The binder covered a surface of a DUF6438 domain-containing protein from Pedobacter that was built from loops and neighboring strands. A loop bearing proline and phenylalanine offered a hydrophobic patch, with polar and charged side chains nearby.

Target sequence: MKKYLGIIAVFLLFVSCQSYRKTTSSSLRYEIENLIVNKSPCFGTCPMYKLEITKEGKAYLDARNFLKNDLKGKYTARLSSAQLQNLATELNRLDFPDLKDRYGDNRVTDLPATDLEIRYNGNNTKKIYDYGNQGSPALAKFYAYVDSLVYAQQWQKAE

Starting minibinder, 64 residues long: GMSPEEAYERMIRDLRDVSRKVARFFYNVAKNGGPADPEDAEIVLRRFVKMVPIIFEDFLEALQ

The predicted pose of the binder on its target:
């Protein structure tokens, strides 16, 4: 009787592991069609750029000022399929359609801002303006992820 | 609240500080291969113009 209880407990653990595998393929609620990220000036030397990433993984960078690695001007790159998949995962984790359209305190004037434009599920568009880049802890983490993605590319000069 | 003289001196420092920051932005962009992108320049200048009423409101509140 105790021998069969131990076998049943091990069997239940294996069934639980199988359930976890099924959730990873269905975790994406939003199919990302296009992403535009624009970084506006602060009164210091904050990076100013516009990044566009298409559904196909083409990336377009307009590096205006103060980026690392002497990036200045217009560039193109192609995200790996792993990078593109991770970007879609990070956007879904953000739950961006439920976020506010605007964040930040206009009484402080020397901070940078981020504009996000996300097209998803065909014709839906979400626009977020985050003055100060501190709209939420999740948004702040996403901006750091976008920066890391920019500096991970092998950019080709487009002009 | 603050004495009128202390509030006035703070207001003048605040105006000088934001003016220096804006001027330094345009100077730094020029050194970085300028001129500033027109949209970036407009954003900086619009934010500068918005500071004037904020600094004045802080001055009036300091007198209370």
């Amino acid at each position: 009787m105790k021998k069969y209880l131990g076998i049943i407990a091990v069997f239940l653990l294996f069934v639980s592991c199988q359930s976890y595998r099924k959730t990873t393929s269905s975790s994406l609620r939003y199919e990302i069609e296009n992403l535009i990220v624009n970084k506006s000036p602060c009164f210091g030397t904050c990076p100013m750029y516009k990044l566009e990433i298409t559904k196909e993984g083409k990336a377009y960078l307009d590096a205006r000022n103060f980026l690392k690695n002497d990036l200045k001007g217009k560039y193109t790159a192609r995200l790996s399929s792993a990078q593109l998949q991770n970007l879609a995962t990070e956007l879904n984790r953000l739950d961006f359609p439920d976020l506010k359209d605007r964040y930040g305190d206009n009484r402080v004037t020397d901070l940078p801002a981020t504009d996000l434009e996300i097209r998803y599920n065909g014709n839906n568009t979400k626009k977020i303006y985050d003055y100060g880049n501190q709209g939420s802890p999740a948004l702040a983490k996403f901006y750091a992820y976008v920066d890391s993605l920019v500096y991970a590319q092998q950019w080709q000069k487009a002009e | 609240g603050m004495s009128p003289e202390e509030a006035y001196e703070r207001m003048i420092r605040d105006l000088r500080d934001v003016s220096r920051k804006v001027a330094r932005f345009f100077y730094n962009v020029a050194k970085n291969g300028g001129p500033a992108d027109p949209e970036d320049a407009e954003i900086v200048l619009r934010r500068f113009v918005k500071m004037v009423p904020i600094i004045f409101e802080d001055f009036l509140e300091a007198l209370q």

Both binder helices met the target's Pro41 and Phe43, while acidic side chains paired with its Arg64 and Arg107. Each design was made from, and compared with, the best so far, called the reference. All structures and binding effects here were computed and would need testing in the lab.

## Design 1

Changing lysine 21 to arginine, isoleucine 43 to tyrosine, arginine 47 to valine and phenylalanine 48 to valine gave a large predicted loss. Binder Arg47 had hydrogen-bonded to the target's Ser40 and the backbone of its Pro41 and Leu111. Valine's side chain cannot do that, but no reliable complex emerged, and any of the changes could have contributed.

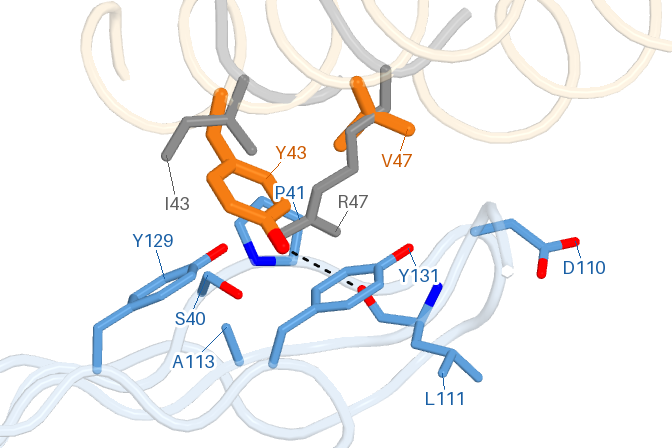
Arginine 47 to valine and isoleucine 43 to tyrosine near target Ser40, Pro41 and Leu111, with old side chains gray, new ones orange and target residues blue. Only one of the repeated predictions is pictured each time, with dashes for its possible hydrogen bonds; the text goes by what most predictions agree on, which may be fewer bonds.

## Design 2

Predicted affinity was far lower with valine 29 to leucine, aspartate 37 to tyrosine, arginine 47 to leucine and aspartate 58 to glutamate. Besides Arg47's hydrogen bonds, the original residues had supplied packing against target Phe66 and Arg64 and a salt bridge to target Arg107. The variant's placement was too uncertain to show what survived.

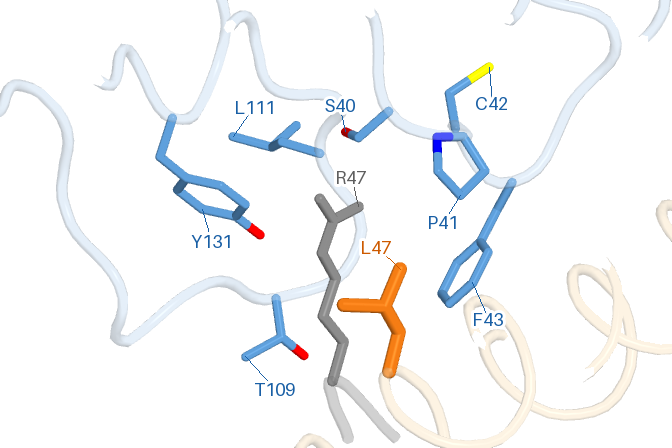
Arginine 47 to leucine beside target Pro41, Phe43 and Leu111.

## Design 3

Lysine 21 to methionine was far inferior by the score. On the first helix, Lys21 had rested against target Phe43 and formed a salt bridge with target Asp110. Methionine is similarly long but has a nonpolar tip, which may have suited this partly polar spot poorly. There was no trustworthy pose to check.

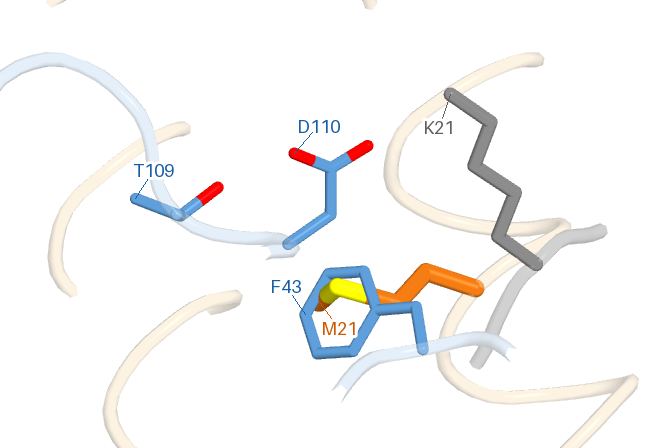
Lysine 21 to methionine, overlaid on the reference pose near target Phe43 and Asp110.

## Design 4

Aspartate 40 to serine brought a large predicted loss. From the second helix, Asp40 had nestled against target Pro41 and Met48 while pairing with the charge of target Arg64. Small, neutral serine probably sacrificed both packing and attraction, although its contacts could not be established.

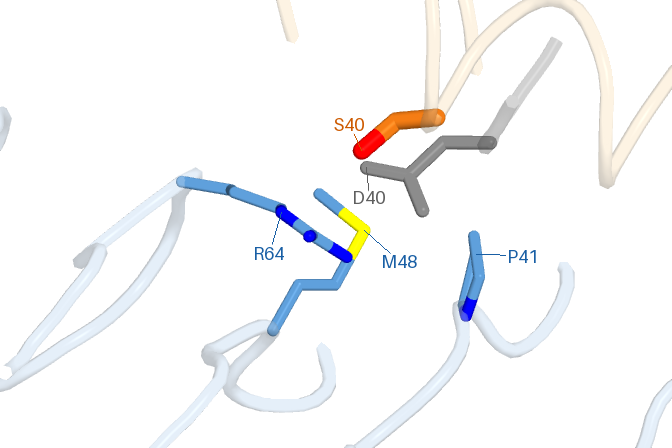
Aspartate 40 to serine beside target Pro41, Met48 and Arg64.

## Design 5

With lysine 21 to alanine, predicted affinity was much lower. The binder had no dependable placement, but a lone methyl group was presumably too short to cover target Phe43 and offered nothing polar toward target Asp110.

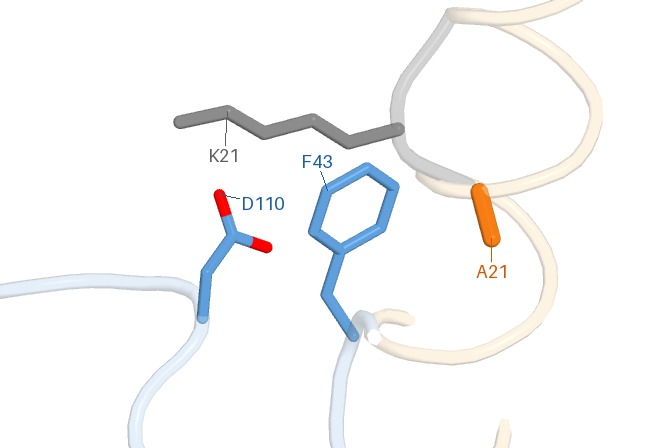
Lysine 21 to alanine near target Phe43 and Asp110.

## Design 6

Changing lysine 21 to glutamate produced a large predicted loss. A negative charge replaced the partner of target Asp110, making repulsion a plausible cause, though the modelled complex was too uncertain to confirm it.

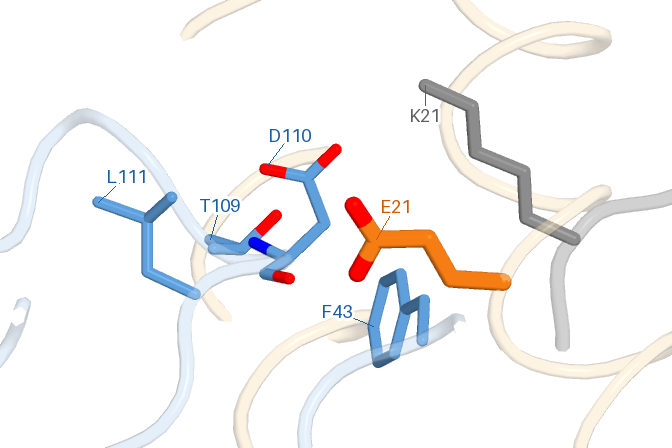
Lysine 21 to glutamate, superimposed on the reference pose by target Phe43 and Asp110.

## Design 7

Methionine 51 to threonine with aspartate 58 to glutamine left predicted affinity about the same, and neither was kept. On the second helix, Thr51 replaced packing against target Thr109 with a hydrogen bond, while Gln58 lost the salt bridge to target Arg107 and only grazed it. The effects may have cancelled, or both may have been small.

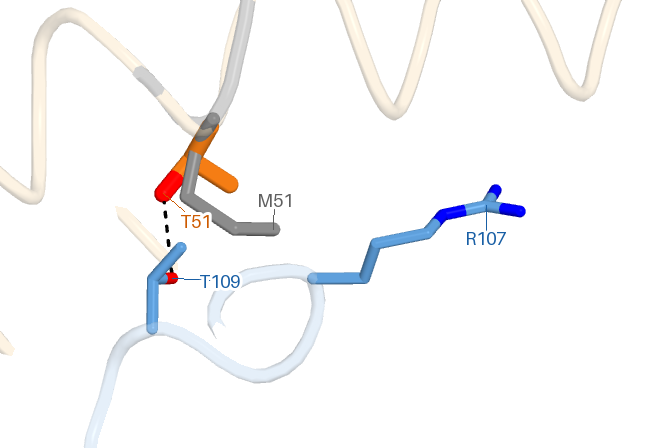
Methionine 51 to threonine near target Arg107 and Thr109.

## Design 8

Asparagine 32 to aspartate gave a predicted gain and became the reference. At the end of the first helix, Asp32 still hydrogen-bonded to target Asn65 and lay against target Phe66. It added packing on the former and a hydrogen bond to the latter's backbone, which a carboxylate is well suited to accept. These additions apparently outweighed the loss of a backbone hydrogen bond to target Lys72 and of binder Arg47's contact with target Tyr131.

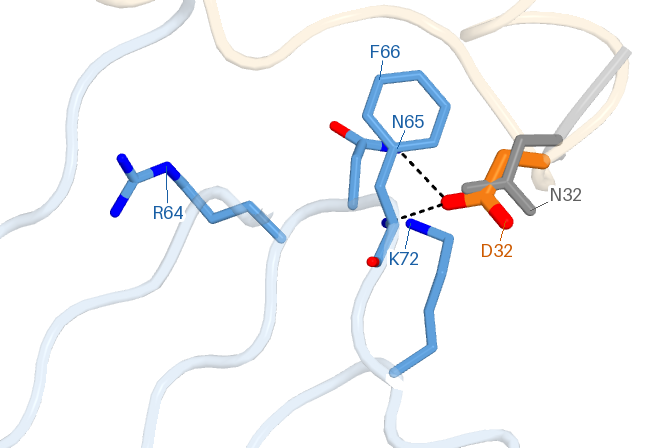
Asparagine 32 to aspartate among target Asn65, Phe66 and Lys72.

## Design 9

Aspartate 40 to asparagine was inferior by the score. The similarly shaped amide preserved packing on target Pro41 and Met48 but let go of target Arg64. Binder Asp37 and Glu39 formed salt bridges to that arginine instead, yet did not make up the difference, suggesting that the charge was most useful at position 40.

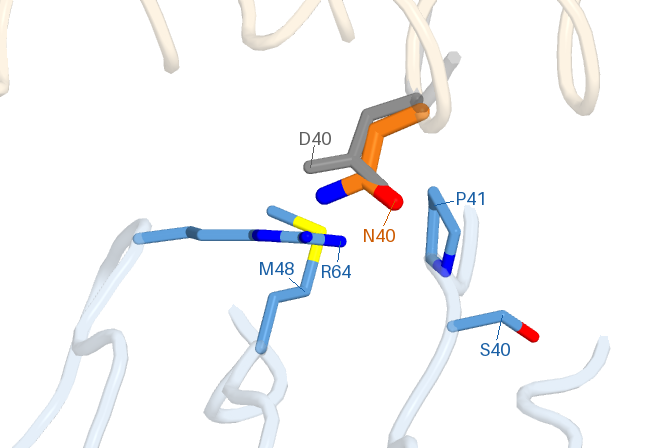
Aspartate 40 to asparagine beside target Pro41, Met48 and Arg64.

## Design 10

Together, valine 18 to isoleucine, valine 22 to lysine, phenylalanine 25 to tryptophan and aspartate 40 to asparagine made predicted affinity far lower. Binder Val22 had touched target Phe43, and binder Phe25 had covered target Pro41 and Met48. Charge and bulk on that hydrophobic patch may have compounded the cost of Asn40, but no convincing arrangement emerged.

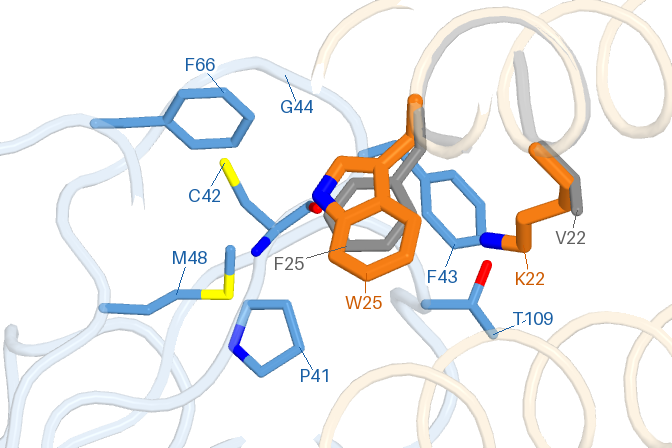
Phenylalanine 25 to tryptophan and valine 22 to lysine, overlaid on the reference pose near target Pro41, Phe43 and Met48.

## Design 11

Glutamate 9 to arginine made no clear difference to predicted affinity and was not retained. Neither side chain at this first-helix position had lasting contact with the target, which probably explains why reversing the charge mattered little.

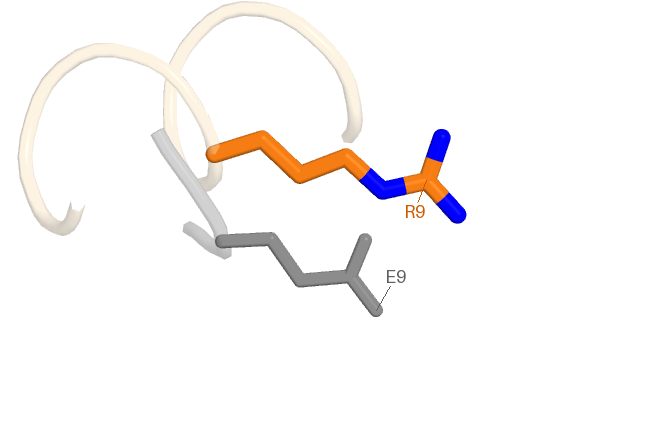
Glutamate 9 to arginine, with no target residue close enough to draw.

## Design 12

Predicted affinity was higher with methionine 51 to lysine, which was carried forward. Like methionine, lysine has a long stalk, and it maintained the packing against target Thr109. Elsewhere, binder Arg47 and Ile54 gained contact with target Tyr131 and Arg107 respectively, while binder Asp32 stopped packing against target Asn65. The benefit may have come from a better-seated second helix.

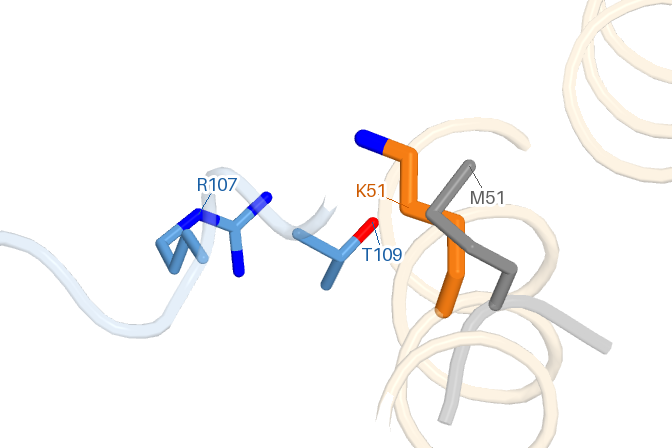
Methionine 51 to lysine near target Arg107 and Thr109.

## Design 13

Valine 18 to serine, phenylalanine 25 to arginine, aspartate 40 to isoleucine and arginine 47 to serine were collectively far inferior by the score. They removed the aromatic ring on the hydrophobic patch, the charge paired with target Arg64 and the group that bonded to the target's Pro41 and Leu111 backbone. The binder could not be placed reliably, and the individual costs were inseparable.

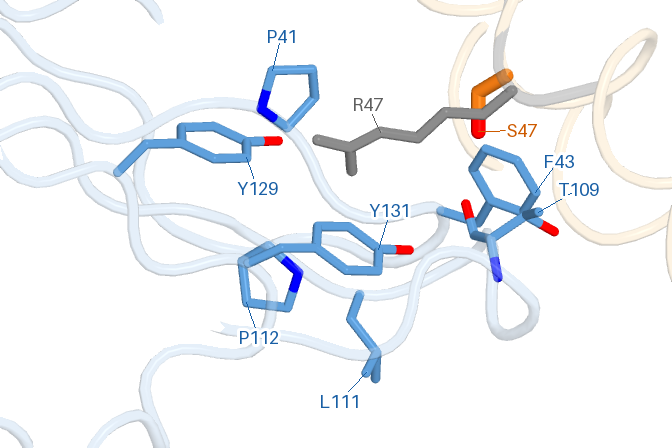
Arginine 47 to serine, superimposed on the reference pose among target Pro41, Leu111 and Tyr131.

## Design 14

Arginine 16 to isoleucine plus glutamate 61 to lysine yielded a predicted gain, and both entered the reference. These positions, one on each helix, had no persistent target contact before or after. Binder Asp32 resumed packing against target Asn65, but the contacts did not clearly explain the result.

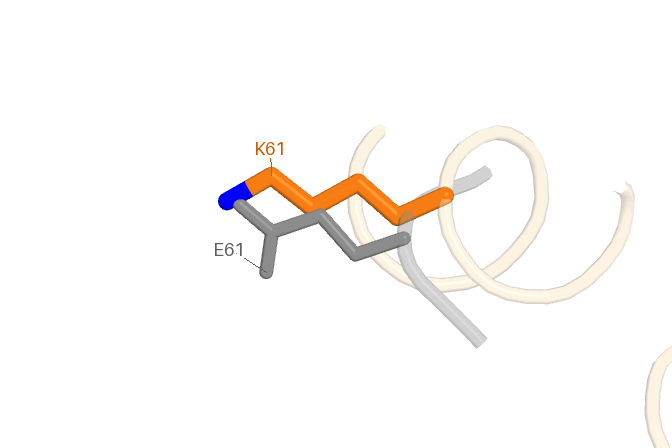
Glutamate 61 to lysine, with no target residue near enough to show.

## Design 15

Combining lysine 21 to serine with arginine 47 to tyrosine made predicted affinity much lower. Both original side chains had leaned on target Phe43 while making polar contacts. Serine probably lacked the reach, and tyrosine's rigid ring was unlikely to reproduce arginine's hydrogen bonds, though the new geometry remained unresolved.

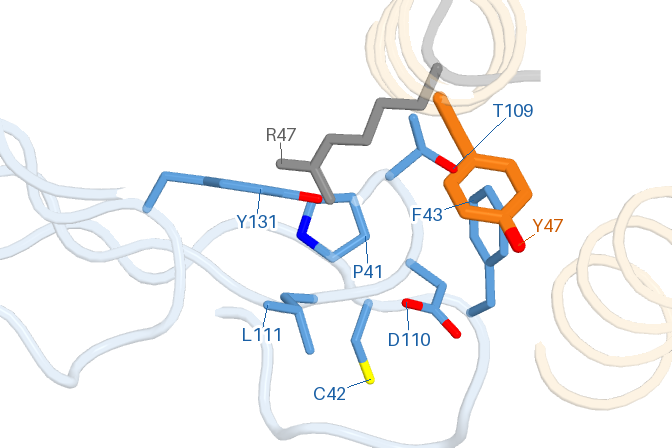
Arginine 47 to tyrosine, overlaid on the reference pose near target Pro41, Phe43 and Leu111.

## Design 16

Isoleucine 43 to lysine resulted in a predicted loss. Binder Lys43, on the second helix, still touched target Pro41 and added a hydrogen bond to target Ser40. However, binder Arg47 lost its own bond to that serine, so the two may have competed. Binder Asp32's packing on target Asn65 also disappeared, as did a salt bridge from binder Glu57 to target Arg107.

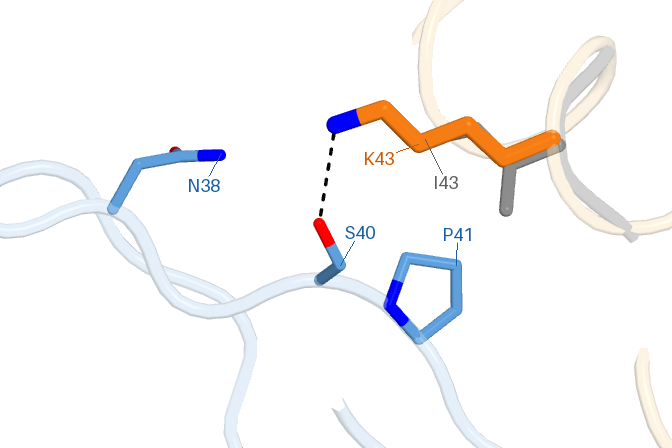
Isoleucine 43 to lysine beside target Asn38, Ser40 and Pro41.

## Design 17

The combination of aspartate 14 to glutamate, serine 19 to threonine, lysine 21 to glutamine and proline 53 to glycine was superior by the score and became the reference. Only position 21 steadily touched the target: glutamine stayed against target Phe43 but gave up the salt bridge to target Asp110. Salt bridges from binder Asp32 to target Lys72 and binder Glu57 to target Arg107 also vanished.

A long side chain with a neutral polar tip thus seemed sufficient at position 21 in this background. The contacts did not account for the gain. Removing a proline from the second helix might have eased strain, but no change was tested alone.

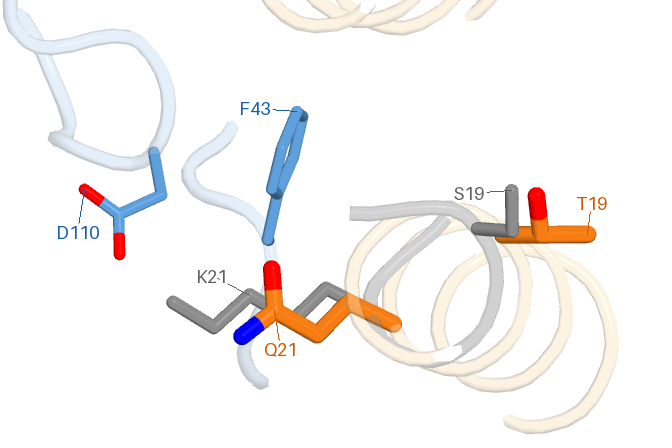
Lysine 21 to glutamine and serine 19 to threonine, shown with target Phe43 and Asp110.

## Design 18

Glutamine 21 to tryptophan with phenylalanine 25 to glutamine caused a large predicted loss. Tryptophan may have crowded target Phe43, where Gln21 had fitted, while a polar amide at position 25 would cover target Pro41 and Met48 less well than a ring. Without a credible pose, both explanations stayed tentative.

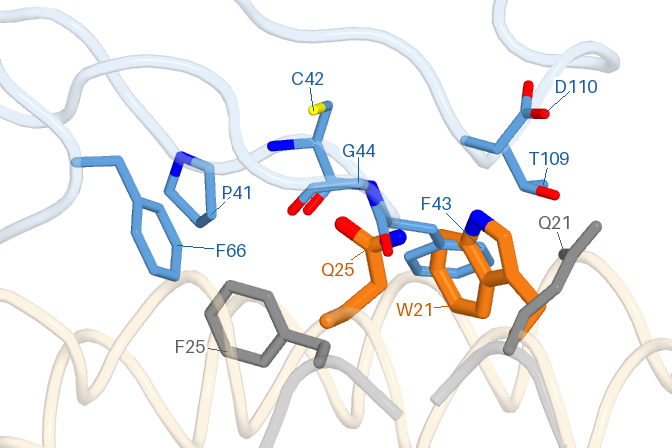
Phenylalanine 25 to glutamine and glutamine 21 to tryptophan, laid over the reference pose near target Pro41 and Phe43.

## Design 19

After changing aspartate 40 to tyrosine and arginine 47 to isoleucine, predicted affinity was far lower. The binder's position was uncertain, but tyrosine could not replace the salt bridge to target Arg64, nor isoleucine the hydrogen bonds to target Ser40, Pro41 and Leu111.

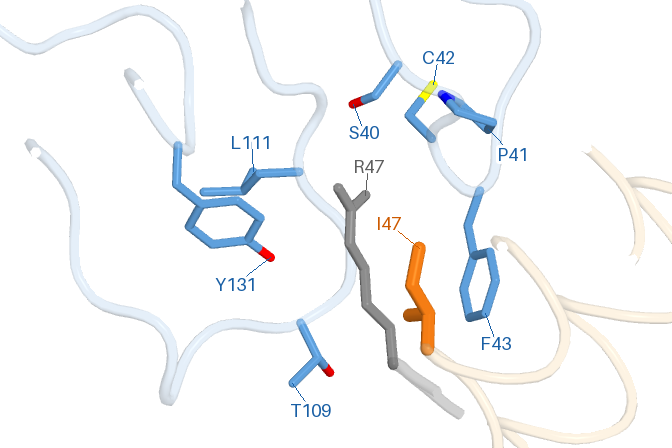
Arginine 47 to isoleucine among target Ser40, Pro41, Phe43 and Leu111.

## What the target wanted

Design 17 was the best overall, with far higher predicted affinity than the start and a confidently modelled interface. It carried Glu14, Ile16, Thr19, Gln21, Asp32, Lys51, Gly53 and Lys61.

Final sequence: GMSPEEAYERMIRELIDVTRQVARFFYNVAKDGGPADPEDAEIVLRRFVKKVGIIFEDFLKALQ

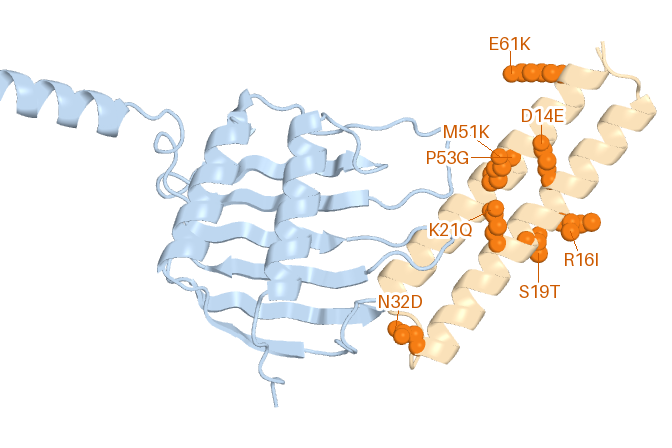
The final complex, with the target pale blue, the binder pale orange and side chains that differ from the start as orange spheres.

The predictions favored a hydrophobic center, with binder Val22, Phe25, Ile43 and Val44 covering the target's Pro41, Phe43 and Met48. Around it, they favored aspartate at binder position 40 facing target Arg64, aspartate at 32 bonding to target Asn65 and the Phe66 backbone, and lysine at 51 against target Thr109. Binder Arg47 linked the target's Pro41 and Leu111 loops, and every design replacing it fared far worse, although always alongside other changes.

Binder position 21 did best with a long, polar-tipped side chain against target Phe43, either lysine or, in the final background, glutamine. The predictions argued against small, nonpolar or acidic residues there, against removing the charge at 40, and against lysine at 43, whose new hydrogen bond came with the loss of existing contacts.